# Side-chain swaps in a nanobody directed at a Ramlibacter DUF2147 protein

Target, a DUF2147 domain-containing protein from Ramlibacter: MRRLLALLLLACAGTAGAQAPCPEAWEVTTEQMLGVWHAQFAGEWDTTIVLLEKHPDYAGNFRGGVKRAGGVSQATGDVDEGDFTLEESADGVHITAAWIGEVVDGSCGKEIRGTWKADGAKEGKDFVLRKVTPAAPR

Starting nanobody (VHH): QVQLQESGGGLVEAGGSLRLSCLGSGLTFLLYLRGWFRQAPGKEREFVASILLAEGVTNYADSVKGRFTISRDNAKNTVYLQMSSLKPEDTAVYYCAGASVYDPDVWGQGTQVTVSS

This is the structural model for those sequences.
């Protein structure tokens, strides 16, 4: 009993010394995905923002929104061993588009590359999602 | 509030070079992305180039790849567009732009670039 508690305390102590860990791509957790992301599409001024938050019902998922000039769509998705999936919906029921990609090796969980595709479309568009860095305090 | 001001436009011969500057003032720390657009008479405004201010990652329209280079100097709140191998079809008013997460895009007033044949 006390030895198992000591192991848990050692794990907590180990994490207390690291404020911003750099996970391997396959180790990125749902918690580490939360926040604000910018989507880049080659040759476009695309200011699409992906906002990810903890899913209220499913701990292994995130939910959020995809913000564009015309409004915000709802989204849900996950990350699993570096594989990223995010599905958009305008009404919360029908999927309107999907983001399918991978966390980039060496990005510390802050860059995702893949293909965005509108539902029913023949072709998708390649994207890069990059986590927006908070404003520097200086 | 953020304000953007372009400079460096002018008349240049085809094949020549020109460097545009975009000075930012005010709450520039709100911007994560800055870039350049252009608009020729009777045409829609079109994307030219962009740069992520923190990461330095660039993006270019196909029509300018290999000829134009965007860069930034964050200490001076300035973004540059180095234009080389200029063509008459590059003639336009060039606008700099900035994006933040929650606010509408910010635009400069524009600077004229004219490329003579």

The site comprises target strand residues Val36, His38, Gln40, Ile49, Lys67 and Arg130, and a loop running from Phe41 to Thr47. Target Trp45 lies among binder residues from all three CDRs and the framework. Numbering is sequential along each chain, not by an antibody scheme. All structures and binding changes described here are computed predictions, not experimental observations.

## 1. Val101Thr

Binder Val101, in CDR3, rests against target Val36. With Val101Thr, the predicted affinity for the target rises, and the swap is carried forward.

Thr101 lies against target His38 and hydrogen-bonds to it, while binder Asp105 gains packing contact with target Trp45. Threonine keeps valine's branched shape but replaces a methyl with a hydroxyl, which probably suits the polar imidazole nearby.

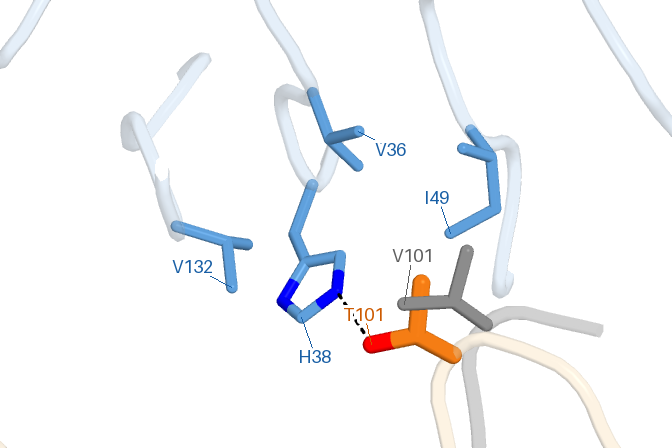
Val101Thr near target Val36, His38, Ile49 and Val132, with the old side chain gray, the new one orange and target residues blue. Only one of the repeated predictions is pictured each time, with dashes for its possible hydrogen bonds; the text counts only contacts that most of the models share.

## 2. Tyr32His

Binder Tyr32, in CDR1, leans on target His38. The model reports impaired binding for Tyr32His, so tyrosine stays.

His32 keeps that contact and adds a hydrogen bond to His38. An extra bond evidently need not be a gain: the smaller, more polar ring may cover this surface less well and cost more to remove from water.

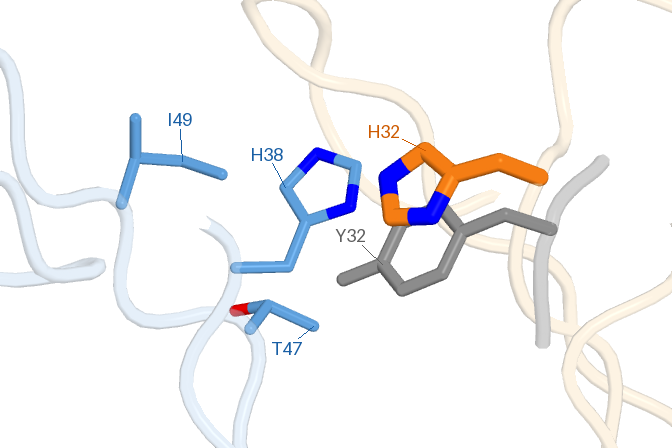
Tyr32His with target His38, Thr47 and Ile49.

## 3. Gly98Leu

Binder Gly98, in CDR3, only grazes target Trp45. With Gly98Leu, the binder likely ranks far below the best design so far.

The model cannot place this variant reliably. Gly98 sits between Ala97 and Ala99, which both touch the tryptophan, so a side chain here may crowd or reshape that stretch of the binder.

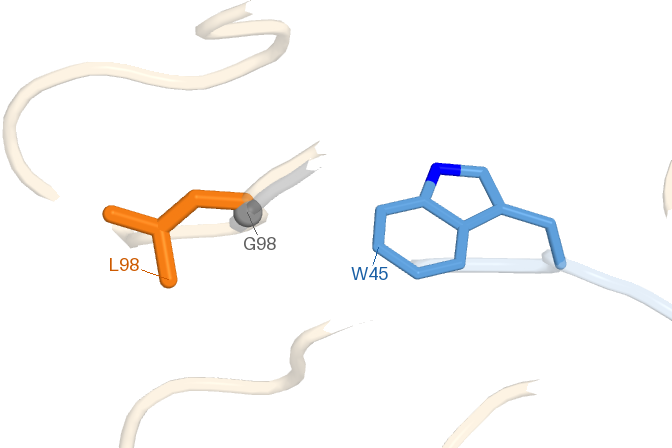
Gly98Leu, laid onto the earlier design's pose, with target Trp45.

## 4. Ser50Asn

Binder Ser50, in CDR2, sits against target Trp45. The Ser50Asn variant is predicted to bind much less tightly than the best design so far.

No dependable binding arrangement emerges. Asparagine is also polar but is larger than serine, and its amide may be hard to accommodate beside the indole ring.

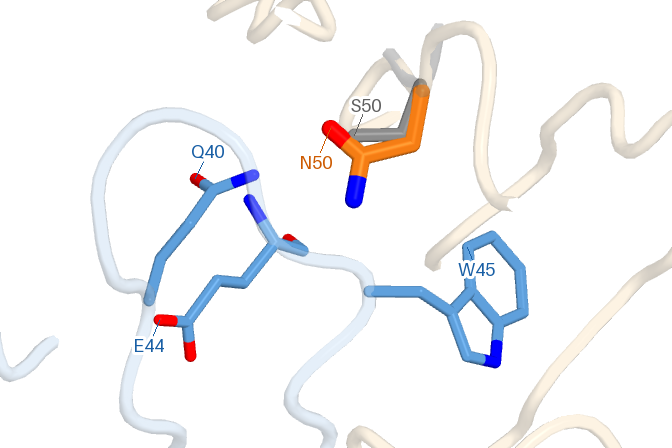
Ser50Asn, laid onto the earlier design's pose, with target Gln40, Glu44 and Trp45.

## 5. Asp105Ser

Binder Asp105, in CDR3, touches target Trp45 and hydrogen-bonds to it. Against the target, the Asp105Ser variant is expected to perform far worse than the best design so far.

Ser105 makes no lasting contact with the target, and the bond from binder Thr101 to target His38 also disappears. Binder Tyr32 gains a hydrogen bond to the backbone of target Thr47, and binder Pro104 meets the same residue, apparently without compensating. Serine is probably too short to replace a carboxylate that is well suited to accept the indole NH.

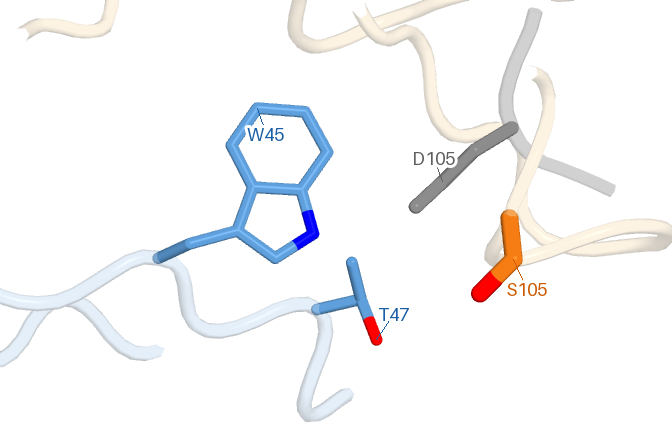
Asp105Ser with target Trp45 and Thr47.

## 6. Tyr32Arg

Arginine replaces the binder tyrosine that adjoins target His38. With Tyr32Arg, the computed affinity falls steeply.

The complex is too uncertain for contacts to be assigned. A flexible, positively charged chain is probably a poor substitute for a broad ring next to His38 and the nonpolar target Ile49.

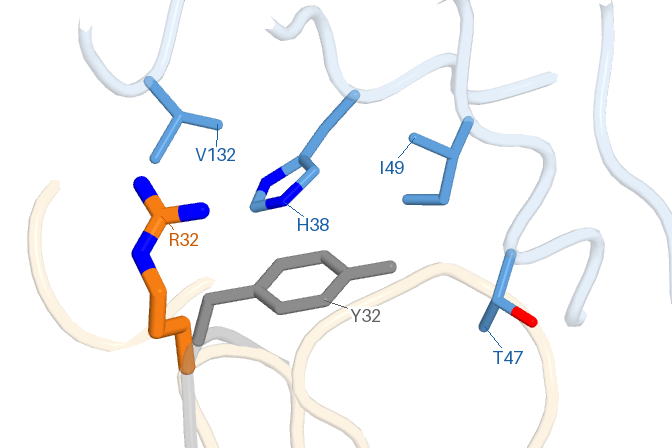
Tyr32Arg, laid onto the earlier design's pose, with target His38, Thr47, Ile49 and Val132.

## 7. Tyr32Asp

The same binder tyrosine, resting on target His38, becomes aspartate. For Tyr32Asp, the model indicates severely impaired binding.

Again there is no trustworthy placement. Since both charges fare badly and histidine loses less, the position seems to favor an uncharged aromatic ring, preferably one as large as tyrosine's.

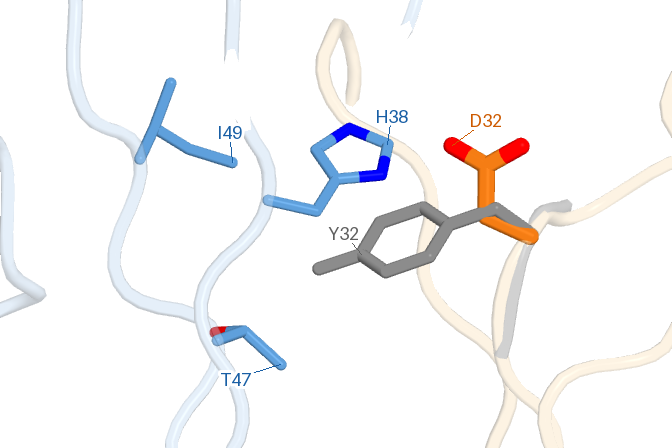
Tyr32Asp, laid onto the earlier design's pose, with target His38, Thr47 and Ile49.

## 8. Arg34Gly

Binder Arg34, in CDR1, has only marginal contact with target Trp45. With Arg34Gly, the binder likely ranks below the best design so far.

Gly34 is equally marginal, but the binder settles differently. Its Ala99 and Asp105 lose, respectively, their packing and hydrogen bond with Trp45, and Thr101 loses its bond to target His38. Binder Tyr32 now bonds to the backbone of target Thr47, Pro104 touches Thr47, and Leu52 meets His38. The arginine may act indirectly by supporting the binding loops.

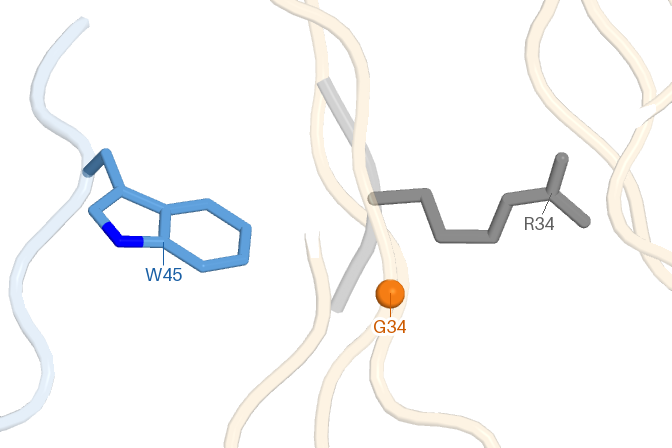
Arg34Gly with target Trp45.

## 9. Phe29His

Binder Phe29, in CDR1, has no persistent contact with the target. The Phe29His variant is predicted to bind more tightly than the best design so far, and the swap is carried forward alongside Val101Thr.

His29 also stays clear of the target, so the contacts do not explain the gain. An effect on the shape of CDR1 is possible but unproven.

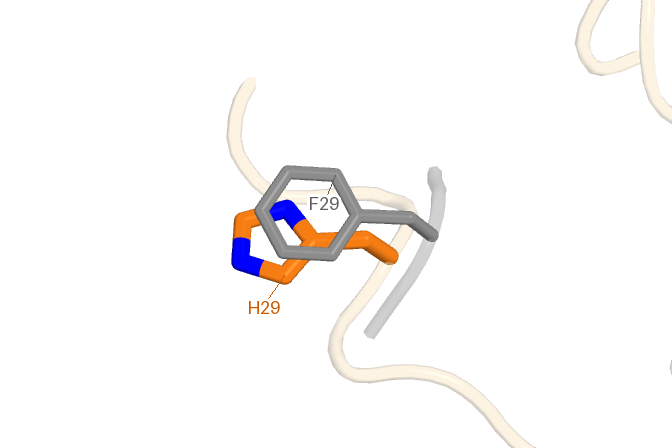
Phe29His, with no target residue close enough to be drawn.

## 10. Tyr102Lys

Binder Tyr102, in CDR3, just brushes target Val36. The Tyr102Lys variant is expected to perform much worse against the target than the best design so far.

Lys102 instead brushes target Lys67, bringing like charges near each other. Binder Thr101 gives up its hydrogen bond to target His38 and bonds through its backbone to Lys67. At target Arg130, binder Leu52 and Glu55 lose contact while Val57 gains it, and binder Tyr32 bonds to the target's Thr47 backbone. Charge repulsion or the loss of a ring that steadies CDR3 could underlie this rearrangement.

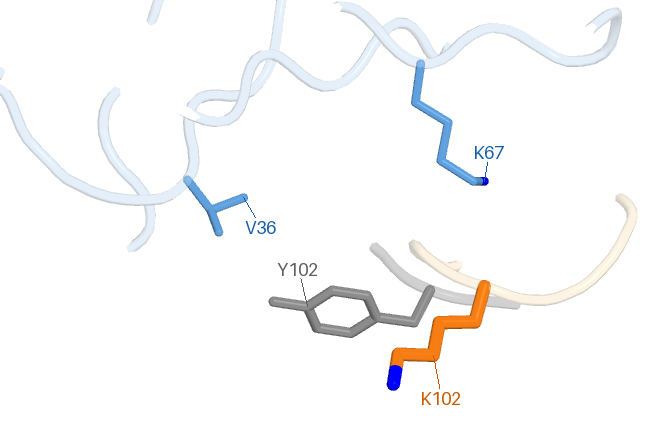
Tyr102Lys with target Val36 and Lys67.

## 11. Asn59Ile

Binder Asn59, in CDR2, hydrogen-bonds to the backbone of target Phe41, Gly43 and Glu44, and touches Ala42. With Asn59Ile, the modelled affinity drops sharply.

The model finds no convincing way to seat the variant. An amide can both donate and accept hydrogen bonds, whereas isoleucine's side chain can do neither, probably leaving the target loop's backbone without a partner.

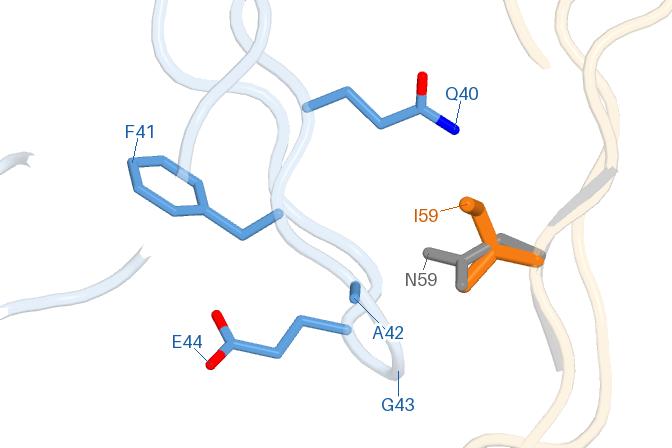
Asn59Ile, laid onto the earlier design's pose, with target Gln40, Phe41, Ala42, Gly43 and Glu44.

## 12. Val57Ser

Binder Val57, in CDR2, lightly contacts target Gln40 and Arg130. The model predicts impaired binding for Val57Ser.

Ser57 retains only a faint contact with Arg130. So small a change in contacts explains little, although valine may offer useful nonpolar cover or stiffen the binder's strand.

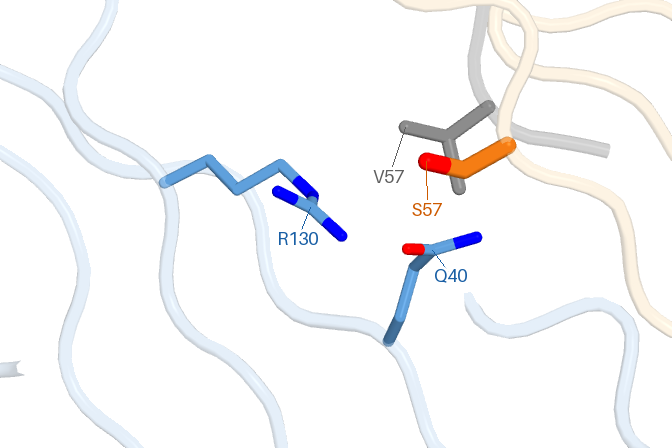
Val57Ser with target Gln40 and Arg130.

## 13. Gly98Trp

Tryptophan replaces the binder glycine that skims target Trp45. With Gly98Trp, the binder likely ranks far below the best design so far.

Trp98 finds no stable partner on the target, and the binder moves. Its Leu52 and Glu55 leave target Arg130, and Leu33 takes over from Ala99 against target Thr47. As with leucine, the added bulk seems to disturb the fit without contributing to it.

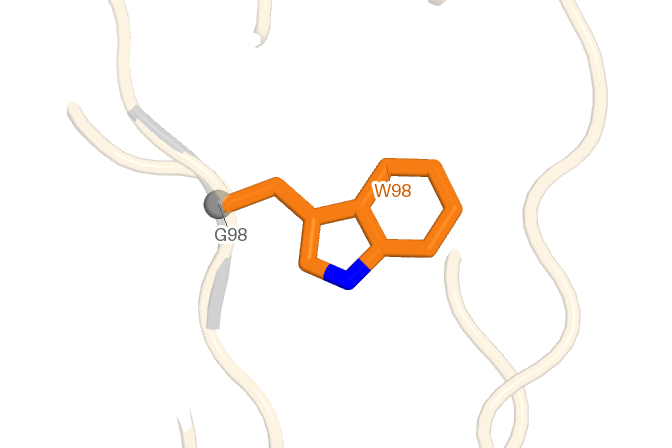
Gly98Trp, with the old binder laid onto the new pose and no target residue close enough to be drawn.

## 14. Ser50Asn with His29 present

Binder Ser50, which abuts target Trp45, again becomes asparagine, now in the design carrying Phe29His. This variant is predicted to bind much less tightly than the best design so far.

Here Asn50 does lie against Trp45, but the binder is displaced from its previous position. The large predicted loss in both backgrounds suggests that there is little spare room beside the indole.

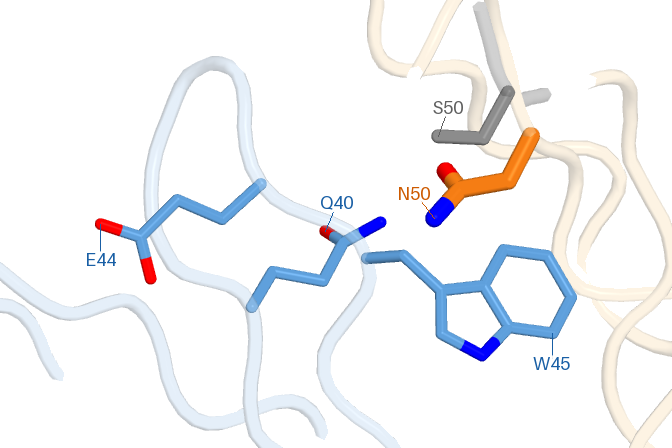
Ser50Asn with target Gln40, Glu44 and Trp45.

## 15. Gly98Pro

Binder Gly98, at the edge of target Trp45, becomes proline. The Gly98Pro variant is expected to perform far worse against the target than the best design so far.

Its placement remains unresolved. Proline restricts the backbone and removes its NH. Taken with leucine and tryptophan, this suggests that the position needs glycine's small size, its conformational freedom, or both.

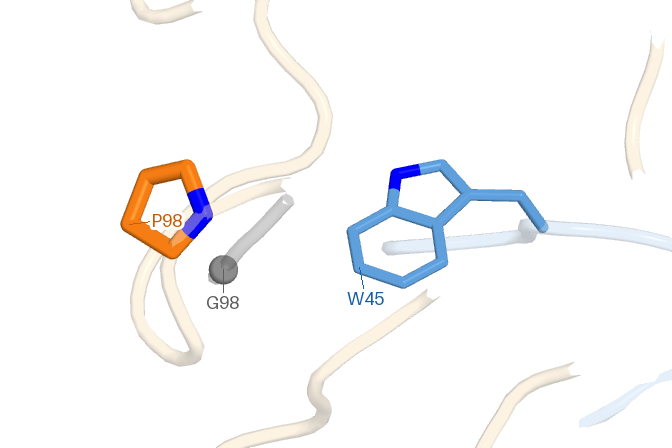
Gly98Pro, laid onto the earlier design's pose, with target Trp45.

## Final design

The best design overall carries Val101Thr and Phe29His. It is predicted to bind far better than the starting nanobody, and its interface is modelled with confidence.

Final sequence: QVQLQESGGGLVEAGGSLRLSCLGSGLTHLLYLRGWFRQAPGKEREFVASILLAEGVTNYADSVKGRFTISRDNAKNTVYLQMSSLKPEDTAVYYCAGASTYDPDVWGQGTQVTVSS

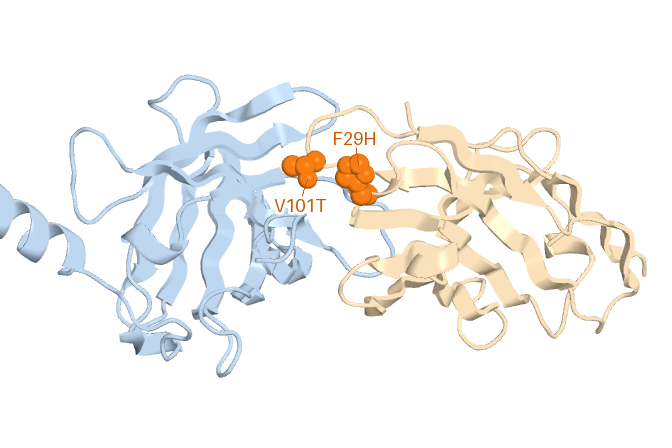
The final complex, with the target pale blue, the binder pale orange and the side chains that differ from the start as orange spheres.

## What the target wants from a binder

The predictions favor a close enclosure for target Trp45. Binder Leu33, Phe37, Phe47, Ala97 and Ala99 supply nonpolar walls, Ser50 fits as a small neighbor, and Asp105 provides a hydrogen-bond acceptor. The adjoining target loop calls for a side chain that can bond to its backbone, as the amide of binder Asn59 does.

At target His38, the favored pairing is a large, uncharged aromatic ring at binder position 32 and a small hydroxyl-bearing residue, threonine, at 101. Binder Leu52 and Glu55 contact target Arg130, although neither was varied. Positions with little or no direct contact also matter, with the predictions preferring binder His29, Arg34, Val57, Gly98 and Tyr102.

They disfavor charge at binder position 32, extra size at 50, bulk or proline at 98, lysine at 102, and removal of the hydrogen-bonding groups at 59 and 105.